# Antibody mutants against a Catellatospora lysozyme inhibitor domain

The target is a C-type lysozyme inhibitor domain-containing protein from Catellatospora.

Target sequence, possibly one domain of the protein: MPTTEPVIADRLMLVSMLTVGDYAIELSETVMVRPGQRHWVEGSTFYVQSPDGRTRAVDGSAYPICRR

Starting Fv, with heavy chain (HC) and light chain (LC) each numbered sequentially: VH: QVQLQESGPGLVKPSETLSLTCTVSGFSISSSYWSWIRQPPGKGLEWIGYIGGSRTINFHSPLKSRVTISVDTSKNQFSLKLSSVTAADTAVYYCAKADKVVKRRLSLLLKIAYWGQGTLVTVSS VL: DIQMTQSPSSLSASVGDRVTITCRASENIGGALAWYQQKQGKAPKLLLYAADKLADGVPSRFSGSGSGTDYTLTISSLQPEDFATYFCQHFYETPYTFGQGTKLEIK

Computed backbone of the complex, before any changes:
């Protein structure tokens, strides 16, 4: 399952779906990430963490990316 | 069946470190989330923090500067260390297993269905 | 941090009464809420999770509702064994705080 290194956002982001390696991950809801927040993926879960350590985890569904 | 048992000293002197261990049976500690919750006598519940049994990010309560939660997979145990204790840290301490909720159209949710029996830790001279 | 405020702090009721306990979050928690029952001297027992889902083995007289910041626990017909303290807890973002509790006494 995909795992990414934490990244600090430099812009406002609205995240509902993302690609990690050979997987597409559809989040259970759209997540707003504000500048200064850290975000990453572990498995199919999207994490957003404020500088003070408050952390939100948003579940998703991972689908292999495939072709015909 | 899953069972959790707290162990550790029931009396801790002020300024020392409170150290508790939870022994888990009936489930592998490496595949879930494990939490500590406390309750001062006659008062409400306070969430301390949790740790994932895999490589999940550790999350701690507002006590986080004094709290360390760790896992020993070889003994199927997880532990709480709370440094620099005062009388305000006197409480019943519970260990618990937190599970992901299977859901539709919701954020990641946890539920805490499995609790230890609790152990009283008193901070006194 | 998200604060959870329960109302009332205590109440007395008779067997057979319909009882409602409320829990308000200081910000939207998106239904990420659980309810617990705690009898004196015992560990808390999970009643409901995800705001309205009944935990295994919990009688159907217990139900939950709510969204956003406002949530309720309802006991449709109070039984003698329901004498306890009830807590809510959110799981929206860490720290996963509890409400202060509601003590339910049977008249």
């Amino acid at each position: 399952m995909p795992t990414t290194e934490p990244v600090i956002a430099d812009r406002l982001m609205l995240v509902s779906m993302l690609t990690v390696g050979d997987y597409a991950i559809e989040l259970s809801e759209t997540v707003m990430v504000r500048p200064g927040q850290r975000h990453w993926v572990e498995g199919s879960t999207f994490y957003v963490q404020s500088p003070d350590g408050r952390t939100r985890a948003v579940d998703g569904s991972a689908y292999p990316i495939c072709r015909r | 069946q899953v069972q959790l048992q707290e162990s550790g000293p029931g009396l801790v002197k002020p300024s020392e470190t409170l150290s508790l261990t939870c022994t888990v049976s009936g489930f592998s500690i490496s595949s879930s989330y494990w939490s500590w919750i406390r309750q001062p006598p006659g008062k409400g519940l306070e969430w301390i923090g949790y740790i994932g049994g895999s490589r999940t990010i550790n999350f701690h309560s507002p006590l986080k500067s004094r709290v360390t939660i760790s896992v020993d997979t070889s003994k199927n145990q997880f532990s709480l260390k709370l440094s620099s204790v005062t009388a305000a840290d006197t409480a019943v301490y519970y260990c618990a297993k937190a599970d992901k909720v299977v859901k539709r159209r919701l954020s990641l949710l946890l539920k805490i269905a499995y609790w230890g029996q609790g152990t009283l830790v008193t901070v006194s001279s | 941090d998200i604060q959870m405020t329960q109302s009332p702090s205590s109440l007395s009721a008779s067997v057979g009464d319909r009882v409602t306990i409320t829990c308000r979050a200081s910000e939207n928690i998106g239904g990420a809420l659980a309810w617990y029952q705690q009898k004196q001297g015992k560990a808390p027992k999970l009643l409901l999770y995800a705001a309205d889902k009944l935990a295994d083995g919990v009688p159907s007289r217990f139900s939950g509702s709510g969204s956003g910041t406002d949530y309720t626990l309802t006991i449709s017909s109070l039984q003698p064994e329901d004498f306890a303290t009830y807590f809510c807890q959110h799981f929206y973002e860490t720290p996963y705080t509890f409400g202060q509790g509601t003590k339910l006494e049977i008249k």

All structures here are computed, and every change in binding is a prediction of how well a variant's interface holds together, not a measurement.

## CDR-L3 and CDR-H3

The first mutant, LC Y92→R, leaves predicted affinity about where it is. In CDR-L3, Y92 hydrogen-bonds to target R56 and packs against it. The arginine instead forms a salt bridge with target E29, but it also puts a positive charge near R56. The attraction may roughly offset the repulsion and the lost packing. The starting design remains the incumbent, the best so far and the parent of the next mutant.

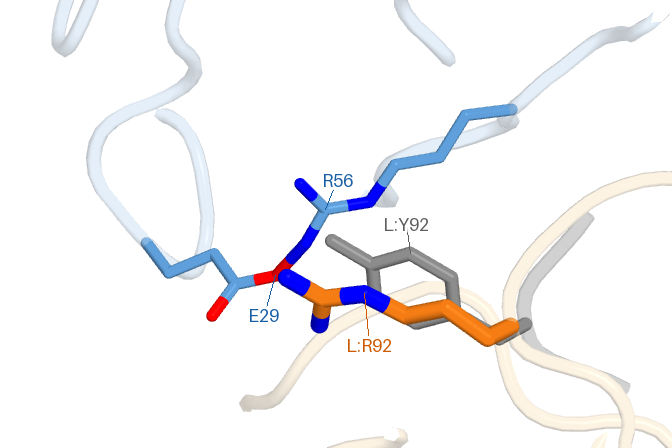
LC Y92→R near target E29 and R56, with the old side chain in gray, the new one in orange and target residues in blue. Throughout, dashed lines are the polar contacts of just the one model drawn; a bond that most other predictions lack is treated as absent in the text.

LC T94→Q brings a large predicted loss. T94 holds the backbone of target T55 through both its own backbone and its side-chain hydroxyl. With glutamine, the complex has no reliable modelled arrangement, so there are no new contacts to read. A short hydroxyl-bearing side chain probably suits this close approach to a target strand better than a long, flexible amide. T94 stays.

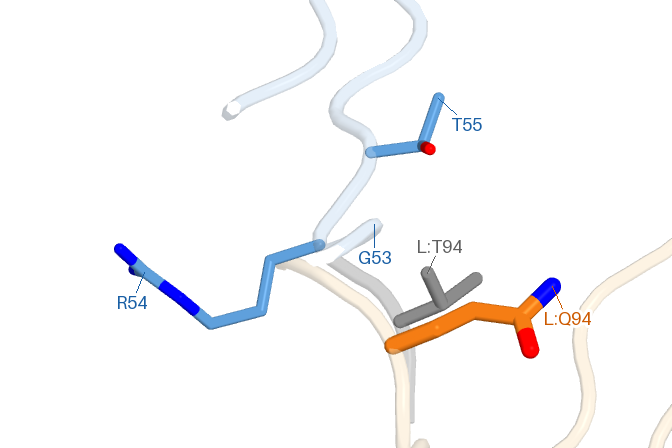
LC T94→Q, laid onto the incumbent's pose, beside target G53, R54 and T55.

HC L108→F comes out ahead in the prediction. This CDR-H3 leucine lies against target A57, V58 and D59, and phenylalanine rests on the same residues. With the partners unchanged, the likely explanation is that a broad, flat ring covers this stretch of strand more fully. The F108 mutant becomes the incumbent.

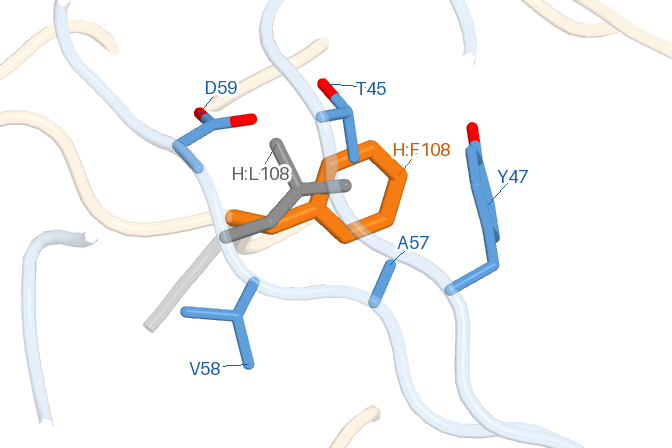
HC L108→F with target T45, Y47, A57, V58 and D59.

## Across the CDR loops

Predicted affinity is higher again with HC G52→K + HC V102→P + HC L106→A + LC G31→Y. In CDR-H2, G52 has no lasting contact, whereas K52 forms a salt bridge with target E42. HC position 102 and LC position 31 have no stable hold on the target before or after, and A106 gives up the leucine's faint contact with target S28 and D59.

Unmutated CDR-H3 residues adjust too. HC R104 gains packing and a salt bridge with target D59, HC S107 gains a backbone hydrogen bond to target S28, and HC F108 comes off V58 and D59. Better pairing with the target's acidic residues is a plausible reason for the gain, but no single mutation can take the credit. All four are carried forward.

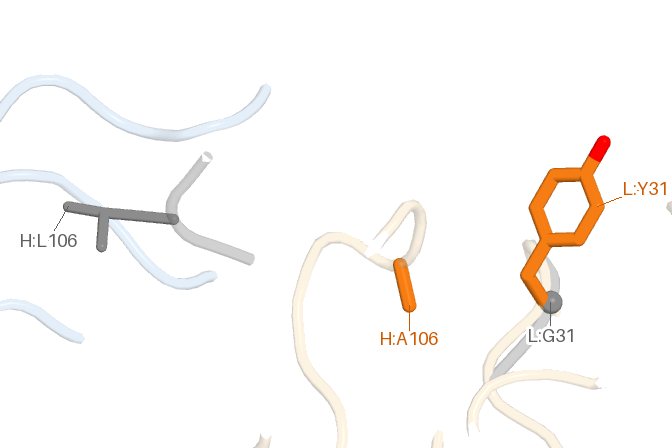
HC L106→A and LC G31→Y, with the old binder laid onto the new pose and no target residue near enough to draw.

HC S107→D + HC F108→L + LC Y92→A + LC T94→V falls far behind in the prediction. In the incumbent, HC S107 hydrogen-bonds to target S28, E29, R56 and D59, and HC F108 packs on target T45 and A57. LC Y92 and T94 hold target R56 and T55.

The mutant docks differently. HC D107 meets target L14, HC L108 lies on target S16 and M17, and the new LC residues only graze the surface. Placing an aspartate near E29 and D59 while removing the LC hydroxyls may make the original site untenable, though the individual effects cannot be separated. The incumbent stands.

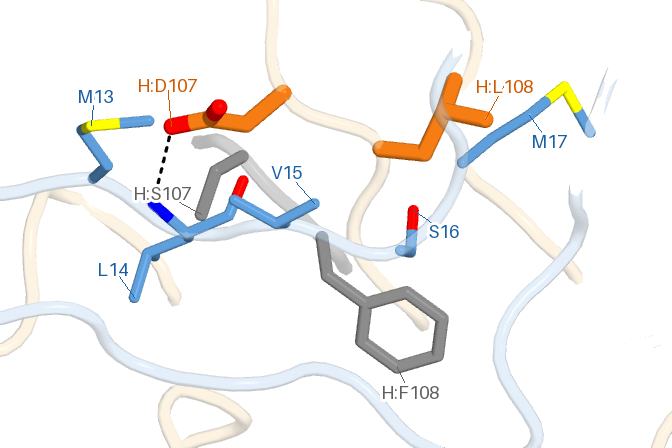
HC S107→D and HC F108→L, with the old binder laid onto the new pose, near target M13, L14, V15, S16 and M17.

LC F91→L gives a predicted loss. Neither side chain makes a lasting target contact, yet HC R104 loses its packing and salt bridge with target D59. The effect looks indirect: the CDR-L3 ring may help support CDR-H3 in a way the smaller leucine cannot. F91 is retained.

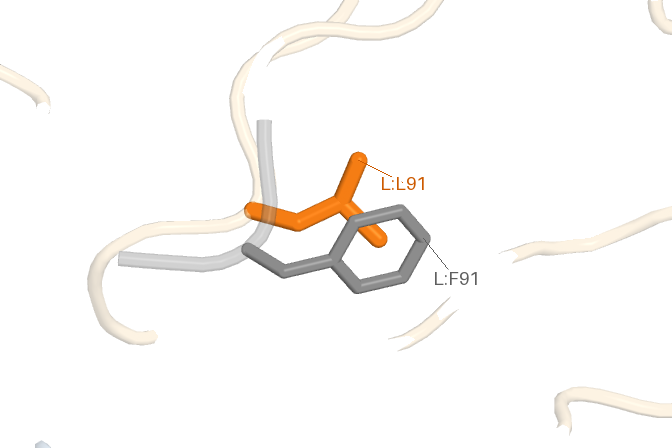
LC F91→L, with no target residue close enough to be shown.

With HC Y33→W + HC R55→S + HC K100→T + HC F108→Y, predicted affinity is much lower. HC W33 packs on target Y47 where the tyrosine made a hydrogen bond, and HC S55 hydrogen-bonds to target E42, which the arginine only brushed. HC T100 keeps none of the lysine's contacts, a hydrogen bond to target T45 plus packing and a salt bridge with D59. HC Y108 loses the ring's seat on target T45 and A57.

The salt bridges from HC K52 to target E42 and from HC R104 to target D59 also disappear, while HC K103 picks up packing on target S28. The loss of charge pairing may be what hurts, but it cannot be assigned to one mutation. None is kept.

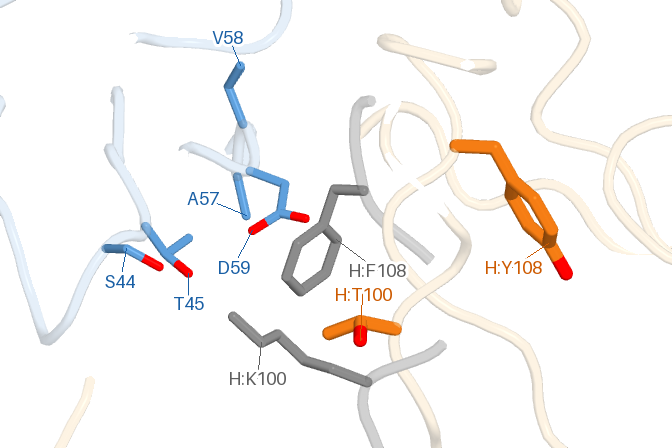
HC F108→Y and HC K100→T with target S44, T45, A57, V58 and D59.

## CDR-L3 and CDR-H1

LC Y92→S comes out far behind in the prediction, with no dependable docking position. Serine keeps a hydroxyl but is probably too short to reproduce the tyrosine's hydrogen bond and packing with target R56. Since arginine is tolerated here in the starting design, reach and bulk seem to matter more than the ring itself. The incumbent keeps Y92.

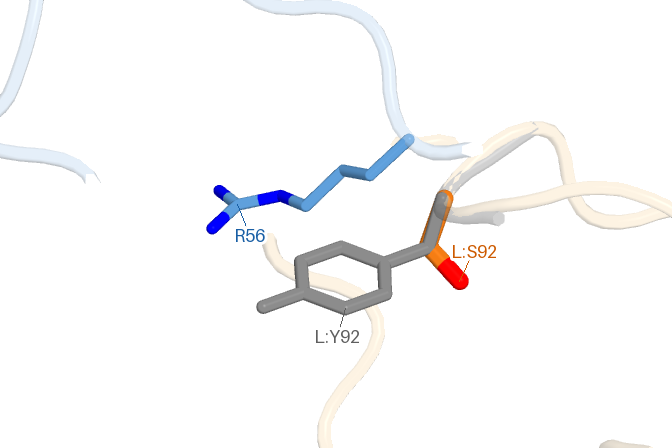
LC Y92→S, laid onto the incumbent's pose, next to target R56.

A large predicted loss follows HC Y33→L + HC R104→L + LC T94→P + LC P95→F. The old residues supply a hydrogen bond to target Y47 (HC Y33), a salt bridge with target D59 (HC R104), hydrogen bonds to target T55 (LC T94) and a light touch on target R54 (LC P95). The mutant settles into no trustworthy pose. Leucine side chains cannot make those polar contacts, and proline has neither a hydroxyl nor a backbone NH. Any of these changes could contribute, and the set is dropped.

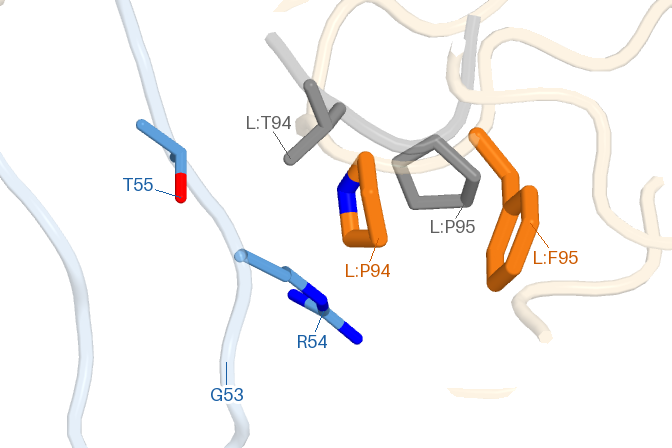
LC T94→P and LC P95→F beside target G53, R54 and T55.

HC Y33→R yields a predicted gain. This CDR-H1 position hydrogen-bonds to target Y47 both before and after, and elsewhere HC R104 loses its packing on target D59, so the contacts do not explain the improvement. Arginine may offer better hydrogen-bond geometry, or its charge may suit a face that carries E42 and D59. The R33 mutant is the new incumbent.

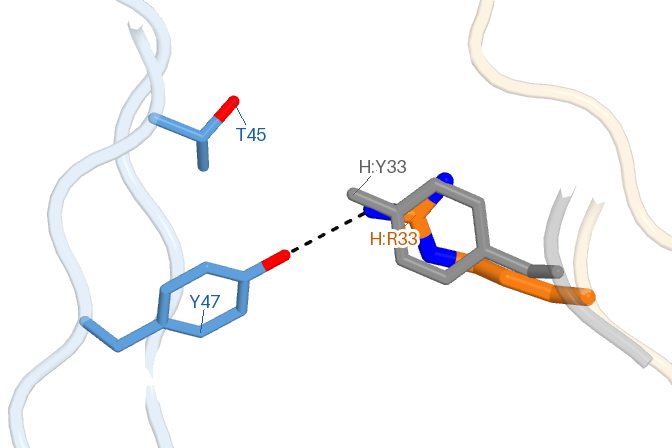
HC Y33→R with target T45 and Y47.

## CDR-H3 and CDR-H2

Predicted affinity drops sharply with HC F108→D. The ring packs on target T45 and A57, while aspartate reaches only A57. Next door, HC S107 loses its backbone pairing with target D59. A small carboxylate probably covers this patch poorly and may be repelled by D59. Together with phenylalanine's edge over leucine, this suggests a need for broad nonpolar packing. F108 stays.

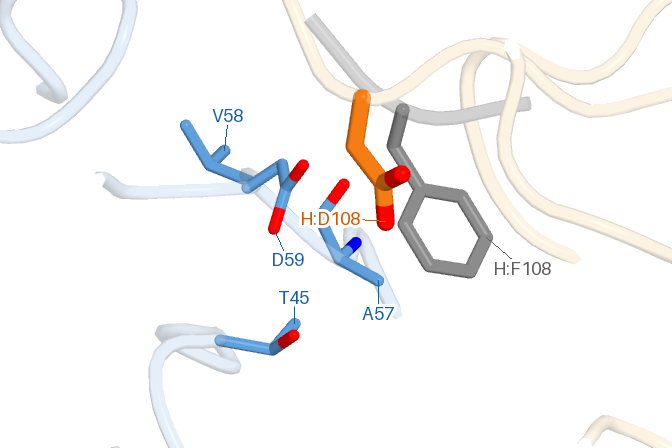
HC F108→D against target T45, A57, V58 and D59.

HC F59→W is about level with the incumbent in the prediction. In CDR-H2, F59 packs on target W40, Y47 and T55, whereas the larger tryptophan finds no consistent contact. That this makes so little difference suggests the packing is not essential. The incumbent is unchanged.

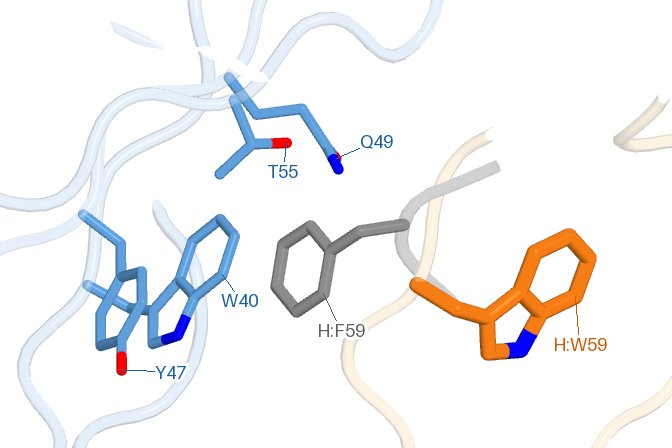
HC F59→W near target W40, Y47, Q49 and T55.

For HC K100→L, the result is a large predicted loss. The CDR-H3 lysine hydrogen-bonds to target T45, lies along D59 and forms a salt bridge with it. Leucine, shorter and uncharged, makes no stable contact. This mutant isolates the position, and together with the earlier T100 combination it points to a need for a long side chain with a positive tip. K100 is retained.

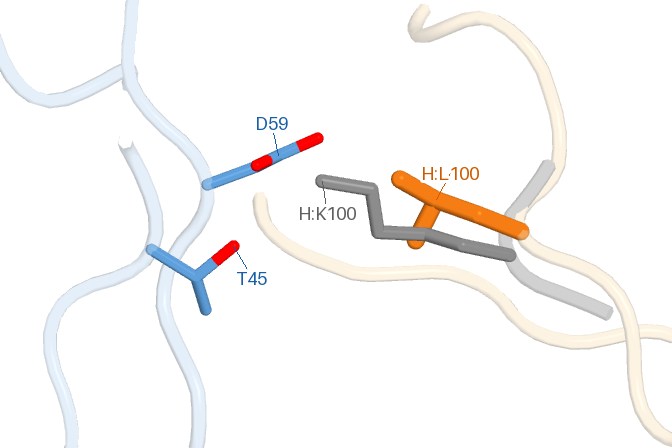
HC K100→L with target T45 and D59.

HC F59→N makes no appreciable difference to predicted affinity. Asparagine only skims target T55 and gives up the packing on W40 and Y47. A larger aromatic and a small polar residue thus fare alike, so this position appears permissive despite the ring's contacts. The incumbent keeps F59.

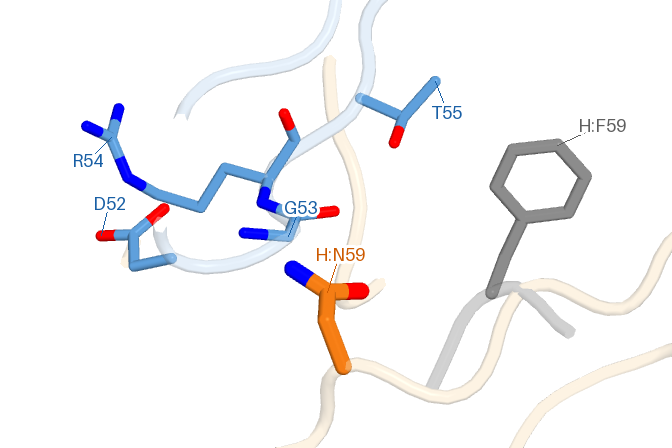
HC F59→N, with the old binder laid onto the new pose, near target D52, G53, R54 and T55.

HC S107→R lands far behind in the prediction. The serine hydrogen-bonds to target E29 and R56, packs on E29, and uses its backbone to hold S28 and D59. Arginine keeps only glancing contact with S28 and D59. HC A106 gains a backbone hydrogen bond to target S28 and HC F108 gains packing on D59, but HC K100 loses its own packing there. Despite the acidic neighbors, arginine is probably too bulky for this spot, and it may be repelled by target R56. S107 stays.

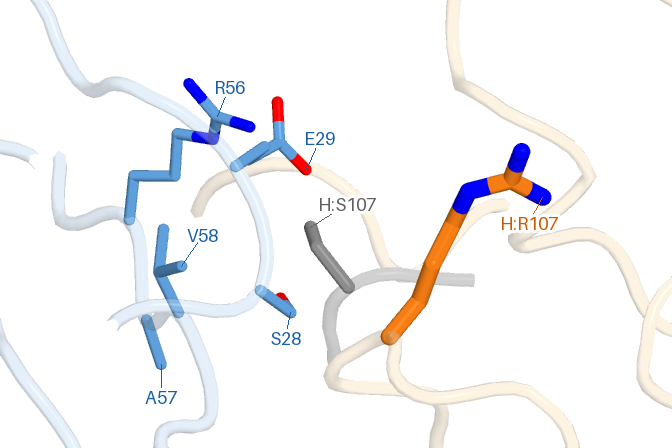
HC S107→R among target S28, E29, R56, A57 and V58.

## What the target wants from a binder

The best design is the incumbent carrying HC Y33→R + HC G52→K + HC V102→P + HC L106→A + HC L108→F + LC G31→Y. Its predicted affinity is much higher than that of the starting design, and its interface is modelled with confidence.

Final sequence: VH: QVQLQESGPGLVKPSETLSLTCTVSGFSISSSRWSWIRQPPGKGLEWIGYIKGSRTINFHSPLKSRVTISVDTSKNQFSLKLSSVTAADTAVYYCAKADKVPKRRASFLLKIAYWGQGTLVTVSS VL: DIQMTQSPSSLSASVGDRVTITCRASENIGYALAWYQQKQGKAPKLLLYAADKLADGVPSRFSGSGSGTDYTLTISSLQPEDFATYFCQHFYETPYTFGQGTKLEIK

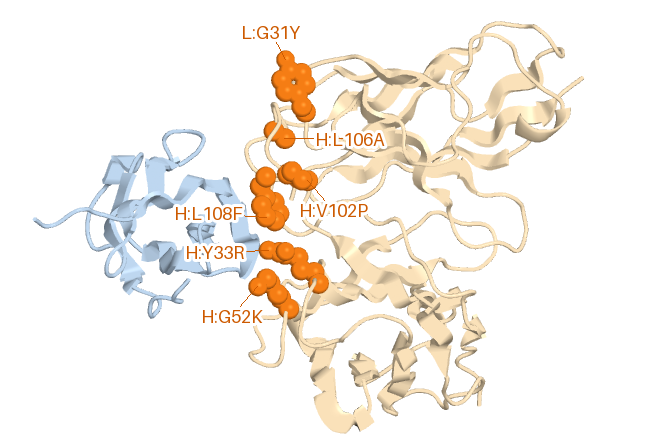
The final complex, with the target in pale blue, the binder in pale orange and side chains that differ from the start as orange spheres.

The predictions favor a binder that grips the target strand from R54 to D59 with both CDR3 loops. In CDR-H3, that means a long, positive side chain at HC 100 for target T45 and D59, and a small hydroxyl-bearing one at HC 107 between target E29 and R56. HC 108 does best with a nonpolar ring over target T45 and A57.

In CDR-L3, they favor threonine at LC 94 against the target T55 backbone and a large side chain at LC 92 near target R56, with phenylalanine at LC 91 as likely support. LC E93 pairs with target R54 but is never varied.

Around this core, arginine is preferred to tyrosine at HC 33, facing target Y47. HC K52 pairs with target E42, although its benefit is never tested alone. HC I57, K64 and K103 add untested contacts with target W40, D52 and S61 respectively, while HC 59 tolerates very different side chains.

The predictions argue against removing the charge at HC 100, placing an acid at HC 108, putting long side chains at HC 107 or LC 94, and shrinking LC 91 or LC 92. Positive charge appears useful only where the side chain also fits.